The target is a DNA repair protein from Neisseriaceae.

Target sequence: MNDLLSYKGYEGTVQYSKEDDCLHGRVLHIRSVLGYGGETLAEVKAMFEQAVDEYLVMCAEEGISPEKPYKGSLNVRLGAELHRQAAAMAARQHTSLNDLIVQAVERQVRETLPA

Starting binder: GEISRLTVTVRGKEYDLVMERDPTRVMMHPKDRETGERRIIILDASSFKDMTKEEVERRLRLYL

Predicted complex (target, then binder):
Amino acid sequence: MNDLLSYKGYEGTVQYSKEDDCLHGRVLHIRSVLGYGGETLAEVKAMFEQAVDEYLVMCAEEGISPEKPYKGSLNVRLGAELHRQAAAMAARQHTSLNDLIVQAVERQVRETLPA
Amino acid sequence: GEISRLTVTVRGKEYDLVMERDPTRVMMHPKDRETGERRIIILDASSFKDMTKEEVERRLRLYL
């Protein structure tokens, strides 16, 4: 598992390039390319934060809403069998399928990543 | 900072690149010539020294 850089709600990678003998990375989960690099982790972290800040400044100047890595909405593919089972369970509990899925994910995250 | 403009080719795509060098960092803004999409790449100045166009293109392969 690789730890990620985090700043203002954005996450980014850190990788080593043997050919260029440098550390580099890019911000994850957005369509825009925000890249950064340096020779040390301290430099890479600083450049990552500056890339995020520059992106936000650019968006503000151009009147564009910045992309957010996690919008809270996603498409999932349950497969037919699990979909039927989940829909039946939601109906029995007098809740929506969406709420059932949210609750299940919350429970799994809490059990796996205790605060 | 010092601004340079050049055309680069990375992975077969052409970009209009604007580079701005400050004492601590180099900011690169490649703009895809076909789509007009702009990118942001920021390098610590120590990791981006005097480079030829070919060396800039090679470095940009890490991001583009």
């Amino acid at each position: 598992m690789n730890d990620l850089l985090s700043y203002k709600g954005y996450e980014g990678t850190v990788q080593y390039s043997k050919e260029d003998d440098c550390l580099h990375g890019r911000v994850l989960h957005i369509r825009s390319v925000l890249g950064y690099g340096g020779e040390t982790l301290a430099e890479v972290k600083a450049m990552f934060e500056q890339a995020v800040d520059e992106y936000l400044v650019m968006c503000a100047e151009e009147g564009i809403s910045p992309e957010k890595p996690y919008k809270g909405s996603l498409n999932v593919r349950l497969g037919a069998e699990l979909h039927r089972q989940a829909a039946a369970m939601a109906a029995r509990q007098h809740t929506s399928l969406n709420d059932l899925i949210v609750q299940a994910v919350e429970r799994q995250v809490r059990e796996t990543l205790p605060a | 900072g010092e601004i340079s403009r050049l055309t680069v080719t990375v992975r077969g795509k052409e970009y209009d690149l604007v580079m701005e060098r400050d004492p601590t960092r180099v900011m690169m803004h490649p703009k895809d010539r076909e789509t007009g999409e702009r990118r942001i790449i920021i390098l610590d100045a120590s990791s981006f020294k005097d480079m030829t166009k070919e060396e800039v293109e090679r470095r940009l392969r890490l991001y583009l």

All structures and binding effects here were computed, so however plausible they look, they are predictions and not measurements.

## Variant 1: Y63->V

The Y63->V variant was predicted to perform far worse than the baseline, here the starting binder. On the binder's helix, Y63 had rested against target H24, G35 and Y36 and hydrogen-bonded to the Y36 backbone. Valine touched only G35, probably leaving too much of this surface uncovered.

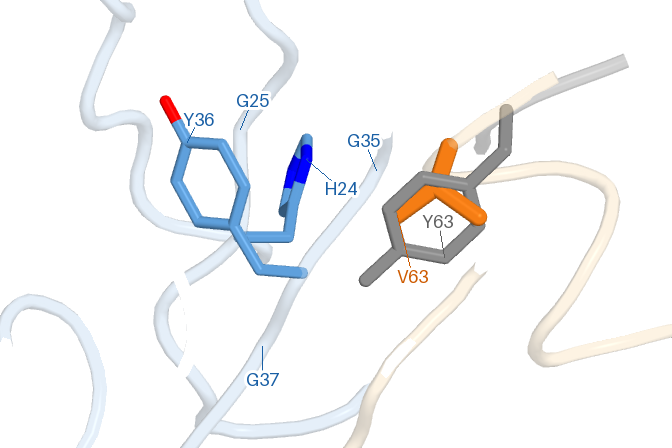
Y63->V near target H24, G35 and Y36, with the old side chain gray, the new one orange and target residues blue. Dashes in these pictures mark polar contacts in a single prediction; the text counts only contacts that most of the models share.

## Variant 2: I40->W and D44->E

In the prediction, I40->W with D44->E was strongly unfavorable, and the binder could not be placed reliably. Both positions lie on the binder strand that paired with target V33, G35 and G37. I40 had also nestled against target L34, E54, Y55 and M58, while D44 sat near target E43. Tryptophan may have been too bulky, but the two mutations were not separated.

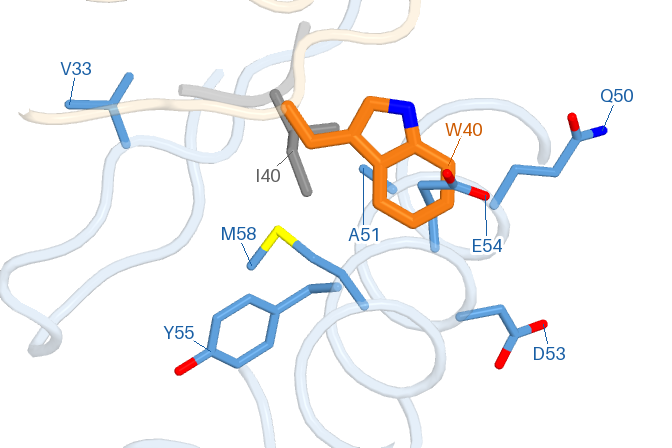
I40->W laid onto the earlier pose, near target V33, E54, Y55 and M58.

## Variant 3: M27->Q and R58->I

The predicted effect of M27->Q with R58->I was weaker binding. Glutamine kept methionine's contact with target E54 from a neighboring binder strand. Isoleucine on the binder helix lost arginine's marginal contact with target E19 and D20. Neither small change clearly explained the drop.

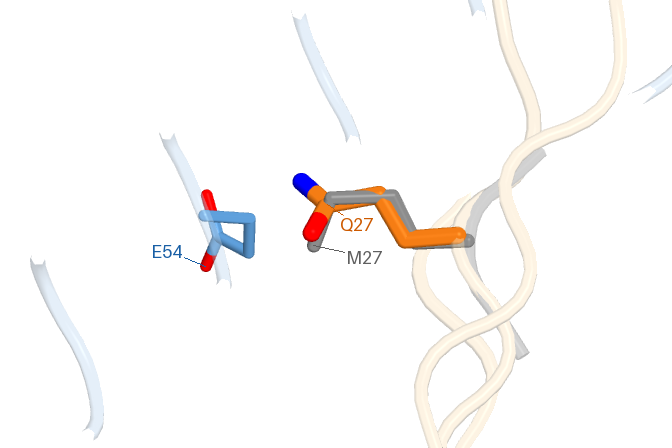
M27->Q beside target E54.

## Variant 4: R25->T

Against the target, R25->T was predicted to do much worse than the baseline. Binder R25 had stretched from its strand to M47 and Q50 on the target helix, hydrogen-bonding to Q50. Threonine kept only the M47 contact and was presumably too short to reach Q50.

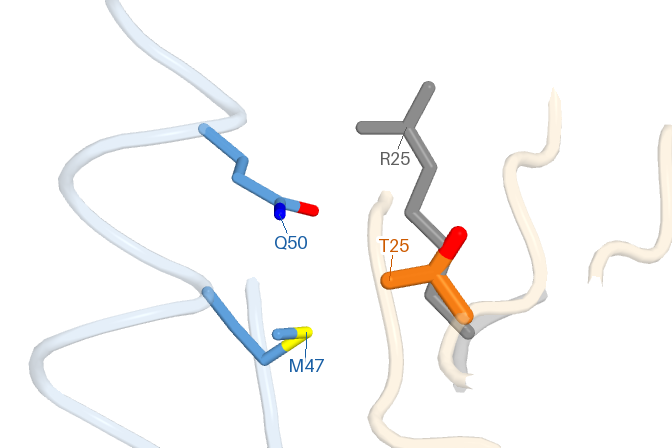
R25->T near target M47 and Q50.

## Variant 5: I41->V

I41->V came out favorable in the prediction and became the baseline. On the binder's pairing strand, both side chains lay against target G35, and elsewhere binder R25 lost touch with target M47. These contacts did not explain the gain.

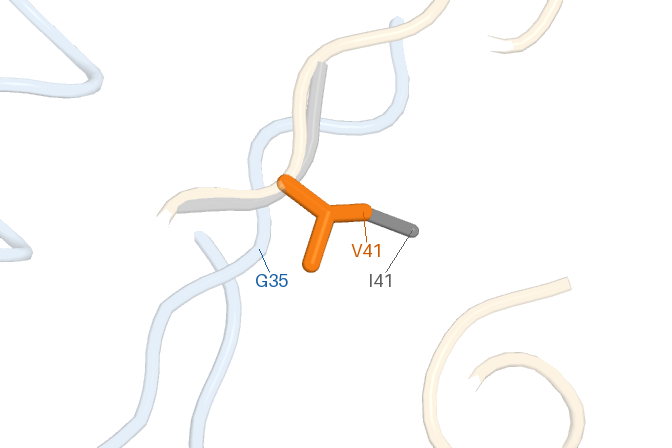
I41->V beside target G35.

## Variant 6: Y63->V

On the V41 baseline, Y63->V was expected to weaken binding, though less severely than before. Valine again kept target G35 but lost H24 and Y36, including the hydrogen bond. New contacts elsewhere, such as a backbone hydrogen bond from binder L64 to target R26, apparently did not compensate.

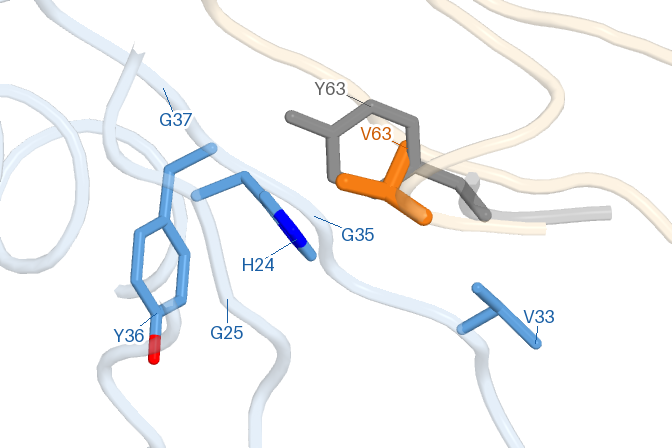
Y63->V near target H24, G35 and Y36.

## Variant 7: R39->A

The R39->A variant was predicted to outperform the baseline and was carried forward with V41. At the start of the pairing strand, alanine touched target V33 just as arginine had, so the long charged side chain seemed unnecessary. Binder M27 also picked up target E54, and binder L64 reached target V33, which may have helped.

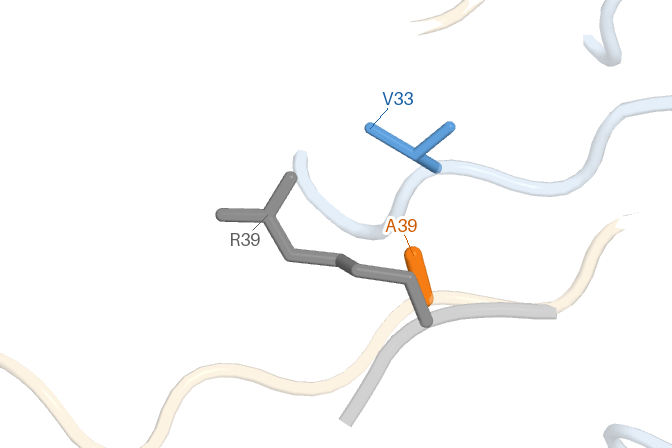
R39->A beside target V33.

## Variant 8: S46->D

S46->D had essentially no predicted effect and was not kept. In a binder loop, serine had only grazed target E39 and E43, and aspartate grazed just E39. The added negative charge was perhaps too peripheral to matter. Binder R59 also lost its salt bridge to target D20, without evident cost.

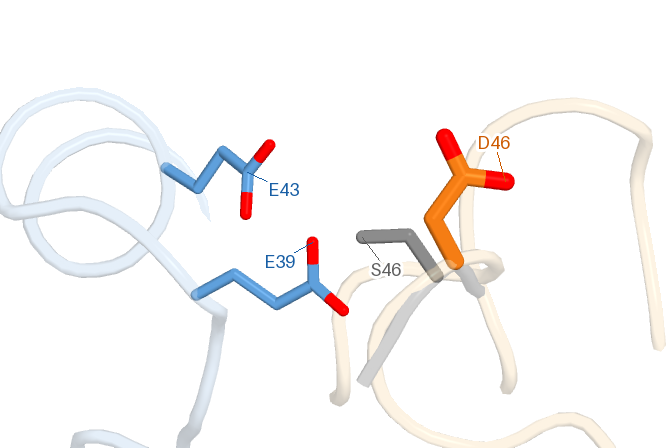
S46->D near target E39 and E43.

## Variant 9: E37->Y

With E37->Y, the predicted result was much weaker binding. This binder loop glutamate had formed a salt bridge with target R31. Tyrosine leaned against target R31 and S32 instead, which suggests that extra surface contact could not replace the charge pair.

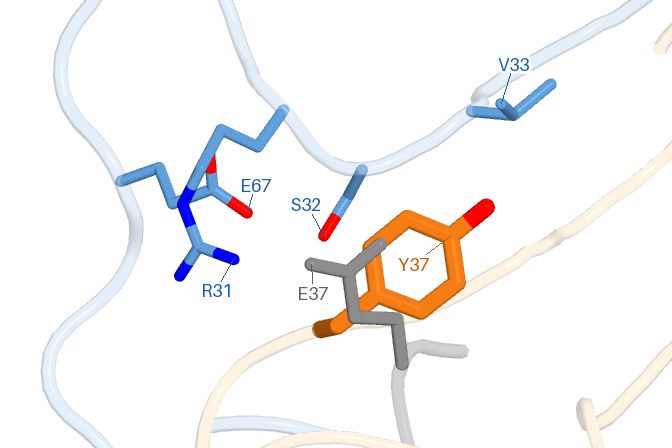
E37->Y near target R31 and S32, with the old binder laid onto the new pose.

## Variant 10: R59->H and Y63->M

The variant with R59->H and Y63->M, both on the binder helix, was predicted to fall short of the baseline. Histidine still touched target D20 but lost the salt bridge. Methionine kept target G35 and Y36 and gained a backbone hydrogen bond to R26, but gave up H24 and the hydrogen bond to Y36. Either mutation could be responsible, although the valine variants make position 63 the likelier cause.

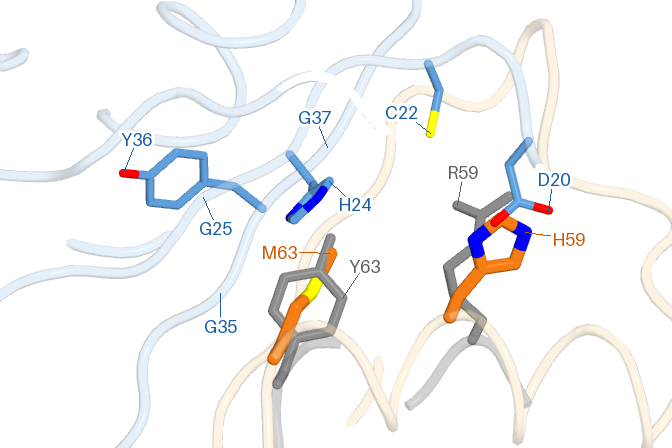
R59->H and Y63->M near target D20, H24, G35 and Y36.

## Variant 11: V41->T and I42->H

V41->T with I42->H was computed to be highly unfavorable. Threonine still met target G35. Histidine preserved the backbone pairing and the contacts with target Q50 and A51, and added M47 and a hydrogen bond to E54. Meanwhile, binder R58 and R59 lost salt bridges to target E19 and D20. Partly burying polar groups on the pairing strand may have cost more than the new contacts returned.

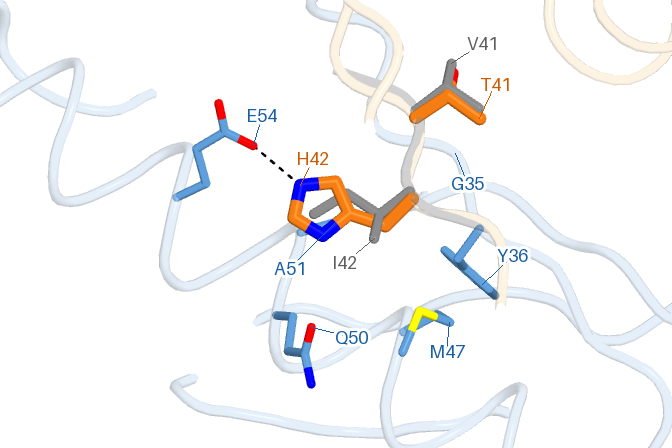
V41->T and I42->H near target G35, M47, Q50, A51 and E54.

## Variant 12: R58->L

R58->L was expected to leave binding neither stronger nor weaker, and the baseline stayed. On this baseline, binder R58 formed salt bridges with target E19 and D20, whereas leucine made no lasting contact. Those charge pairs were probably worth little, as is common for exposed ones.

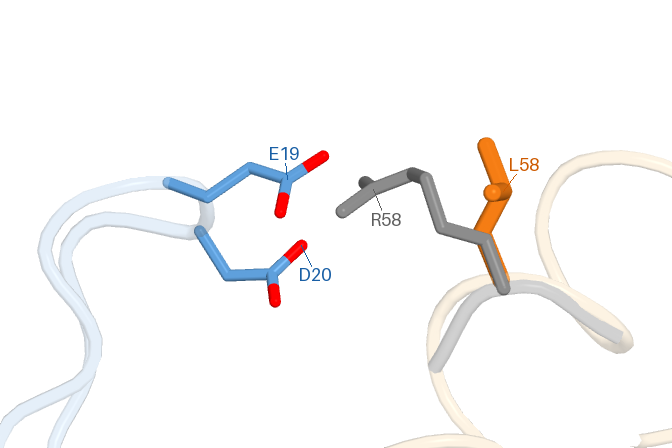
R58->L near target E19 and D20.

## Variant 13: R38->F and S46->A

The variant with R38->F and S46->A was predicted to perform on par with the baseline and was set aside. In the loop before the pairing strand, phenylalanine traded a salt bridge with target E62 for contact with target Y55 and M58, plausibly an even exchange. Alanine only brushed target E39, much as serine had.

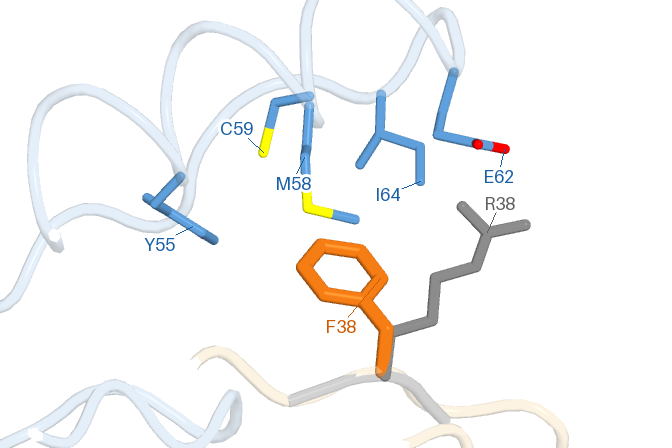
R38->F near target Y55, M58 and E62.

## Variant 14: D44->S and L62->R

D44->S with L62->R was favorable in the prediction, and both joined the baseline. Binder D44 had placed a negative charge next to target E43. Serine replaced that likely repulsion with a hydrogen bond and kept the backbone pairing with target G37. On the binder helix, arginine retained leucine's contact with target H24 and added a hydrogen bond to S17 and a salt bridge to D20. Both changes suited these acidic patches, but neither was tried alone.

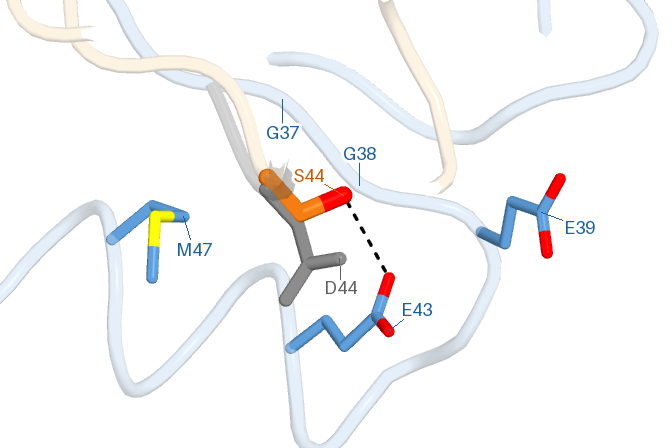
D44->S near target G37, E43 and M47.

## Variant 15: P30->V

The modelled effect of P30->V on binding was negligible, so proline stayed. Neither residue made lasting contact with the target from this binder strand. Binder I40 lost contact with target A51 and M58 without a noticeable penalty.

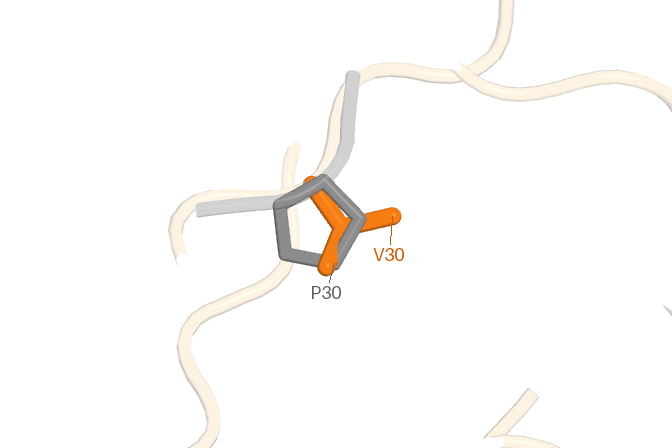
P30->V, with no target residue close enough to be drawn.

## Variant 16: V41->F and Y63->W

The variant with V41->F and Y63->W was predicted to match the baseline and was not adopted. Phenylalanine touched target V33 as well as G35, so position 41 apparently had room for a ring. Tryptophan kept target G35, added R26, and hydrogen-bonded to the backbone of G25 in place of Y36. Another aromatic hydrogen-bond donor seemed acceptable here, though the two mutations could have offset each other.

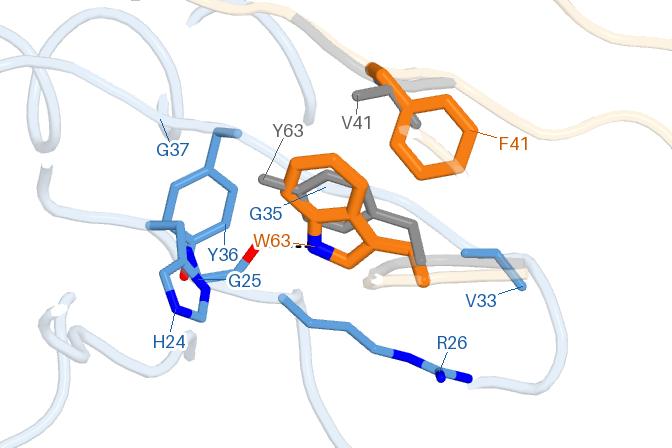
V41->F and Y63->W near target G25, R26, V33, G35 and Y36.

## Variant 17: R38->F

On its own, R38->F made no real predicted difference and was not kept. Binder R38 had touched target M58 and formed a salt bridge with E62. Phenylalanine kept only M58, which binder H29 now also reached. Hydrophobic contact again appeared to make up for the lost charge pair.

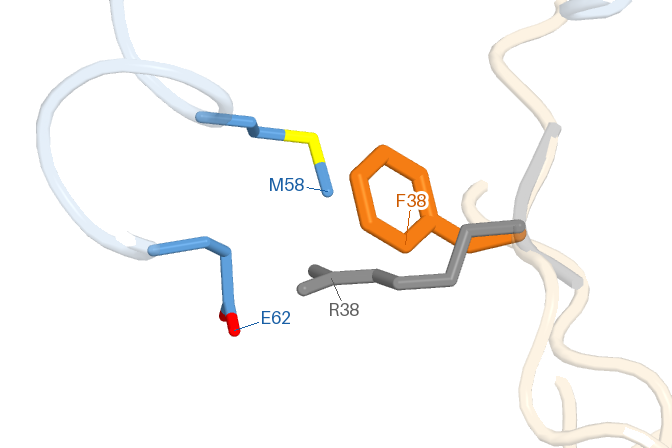
R38->F near target M58 and E62.

## The resulting design

The best design overall was variant 14, carrying R39->A, I41->V, D44->S and L62->R. It was predicted to bind far better than the starting binder, with a confidently modelled interface.

Final binder: GEISRLTVTVRGKEYDLVMERDPTRVMMHPKDRETGERAIVILSASSFKDMTKEEVERRLRRYL

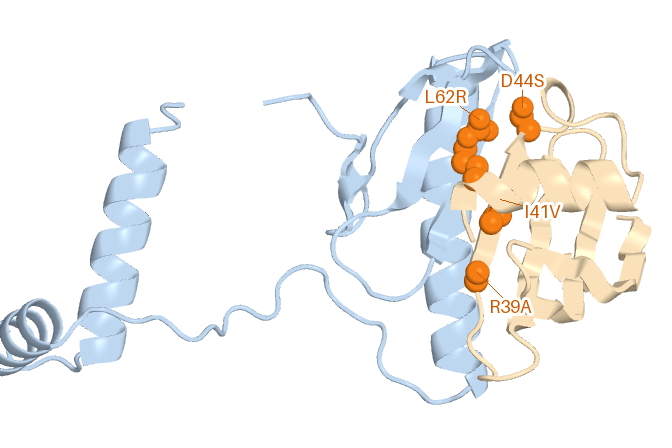
The final complex, with the target pale blue, the binder pale orange and side chains that differ from the start as orange spheres.

## What this target wants

The predictions favor a binder strand that pairs with target V33, G35 and G37 through binder positions 40, 42 and 44. Isoleucines at 40 and 42 fit against the target helix, with alanine preferred to arginine at 39 and valine to isoleucine at 41. Paired mutations that included tryptophan at 40, or polar residues at 41 and 42, fared very badly.

Around that strand, the predictions favor a long hydrogen-bonding side chain at binder 25 for target Q50, glutamate at 37 for target R31, and an aromatic donor at 63 over target G35. Shortening 25 or 63, or replacing the charge at 37, is best avoided. A small neutral polar residue at 44 beside target E43 and arginine at 62 beside target D20 were favored as a pair. Binder positions 30, 38, 46 and 58 tolerated change but offered no predicted gain.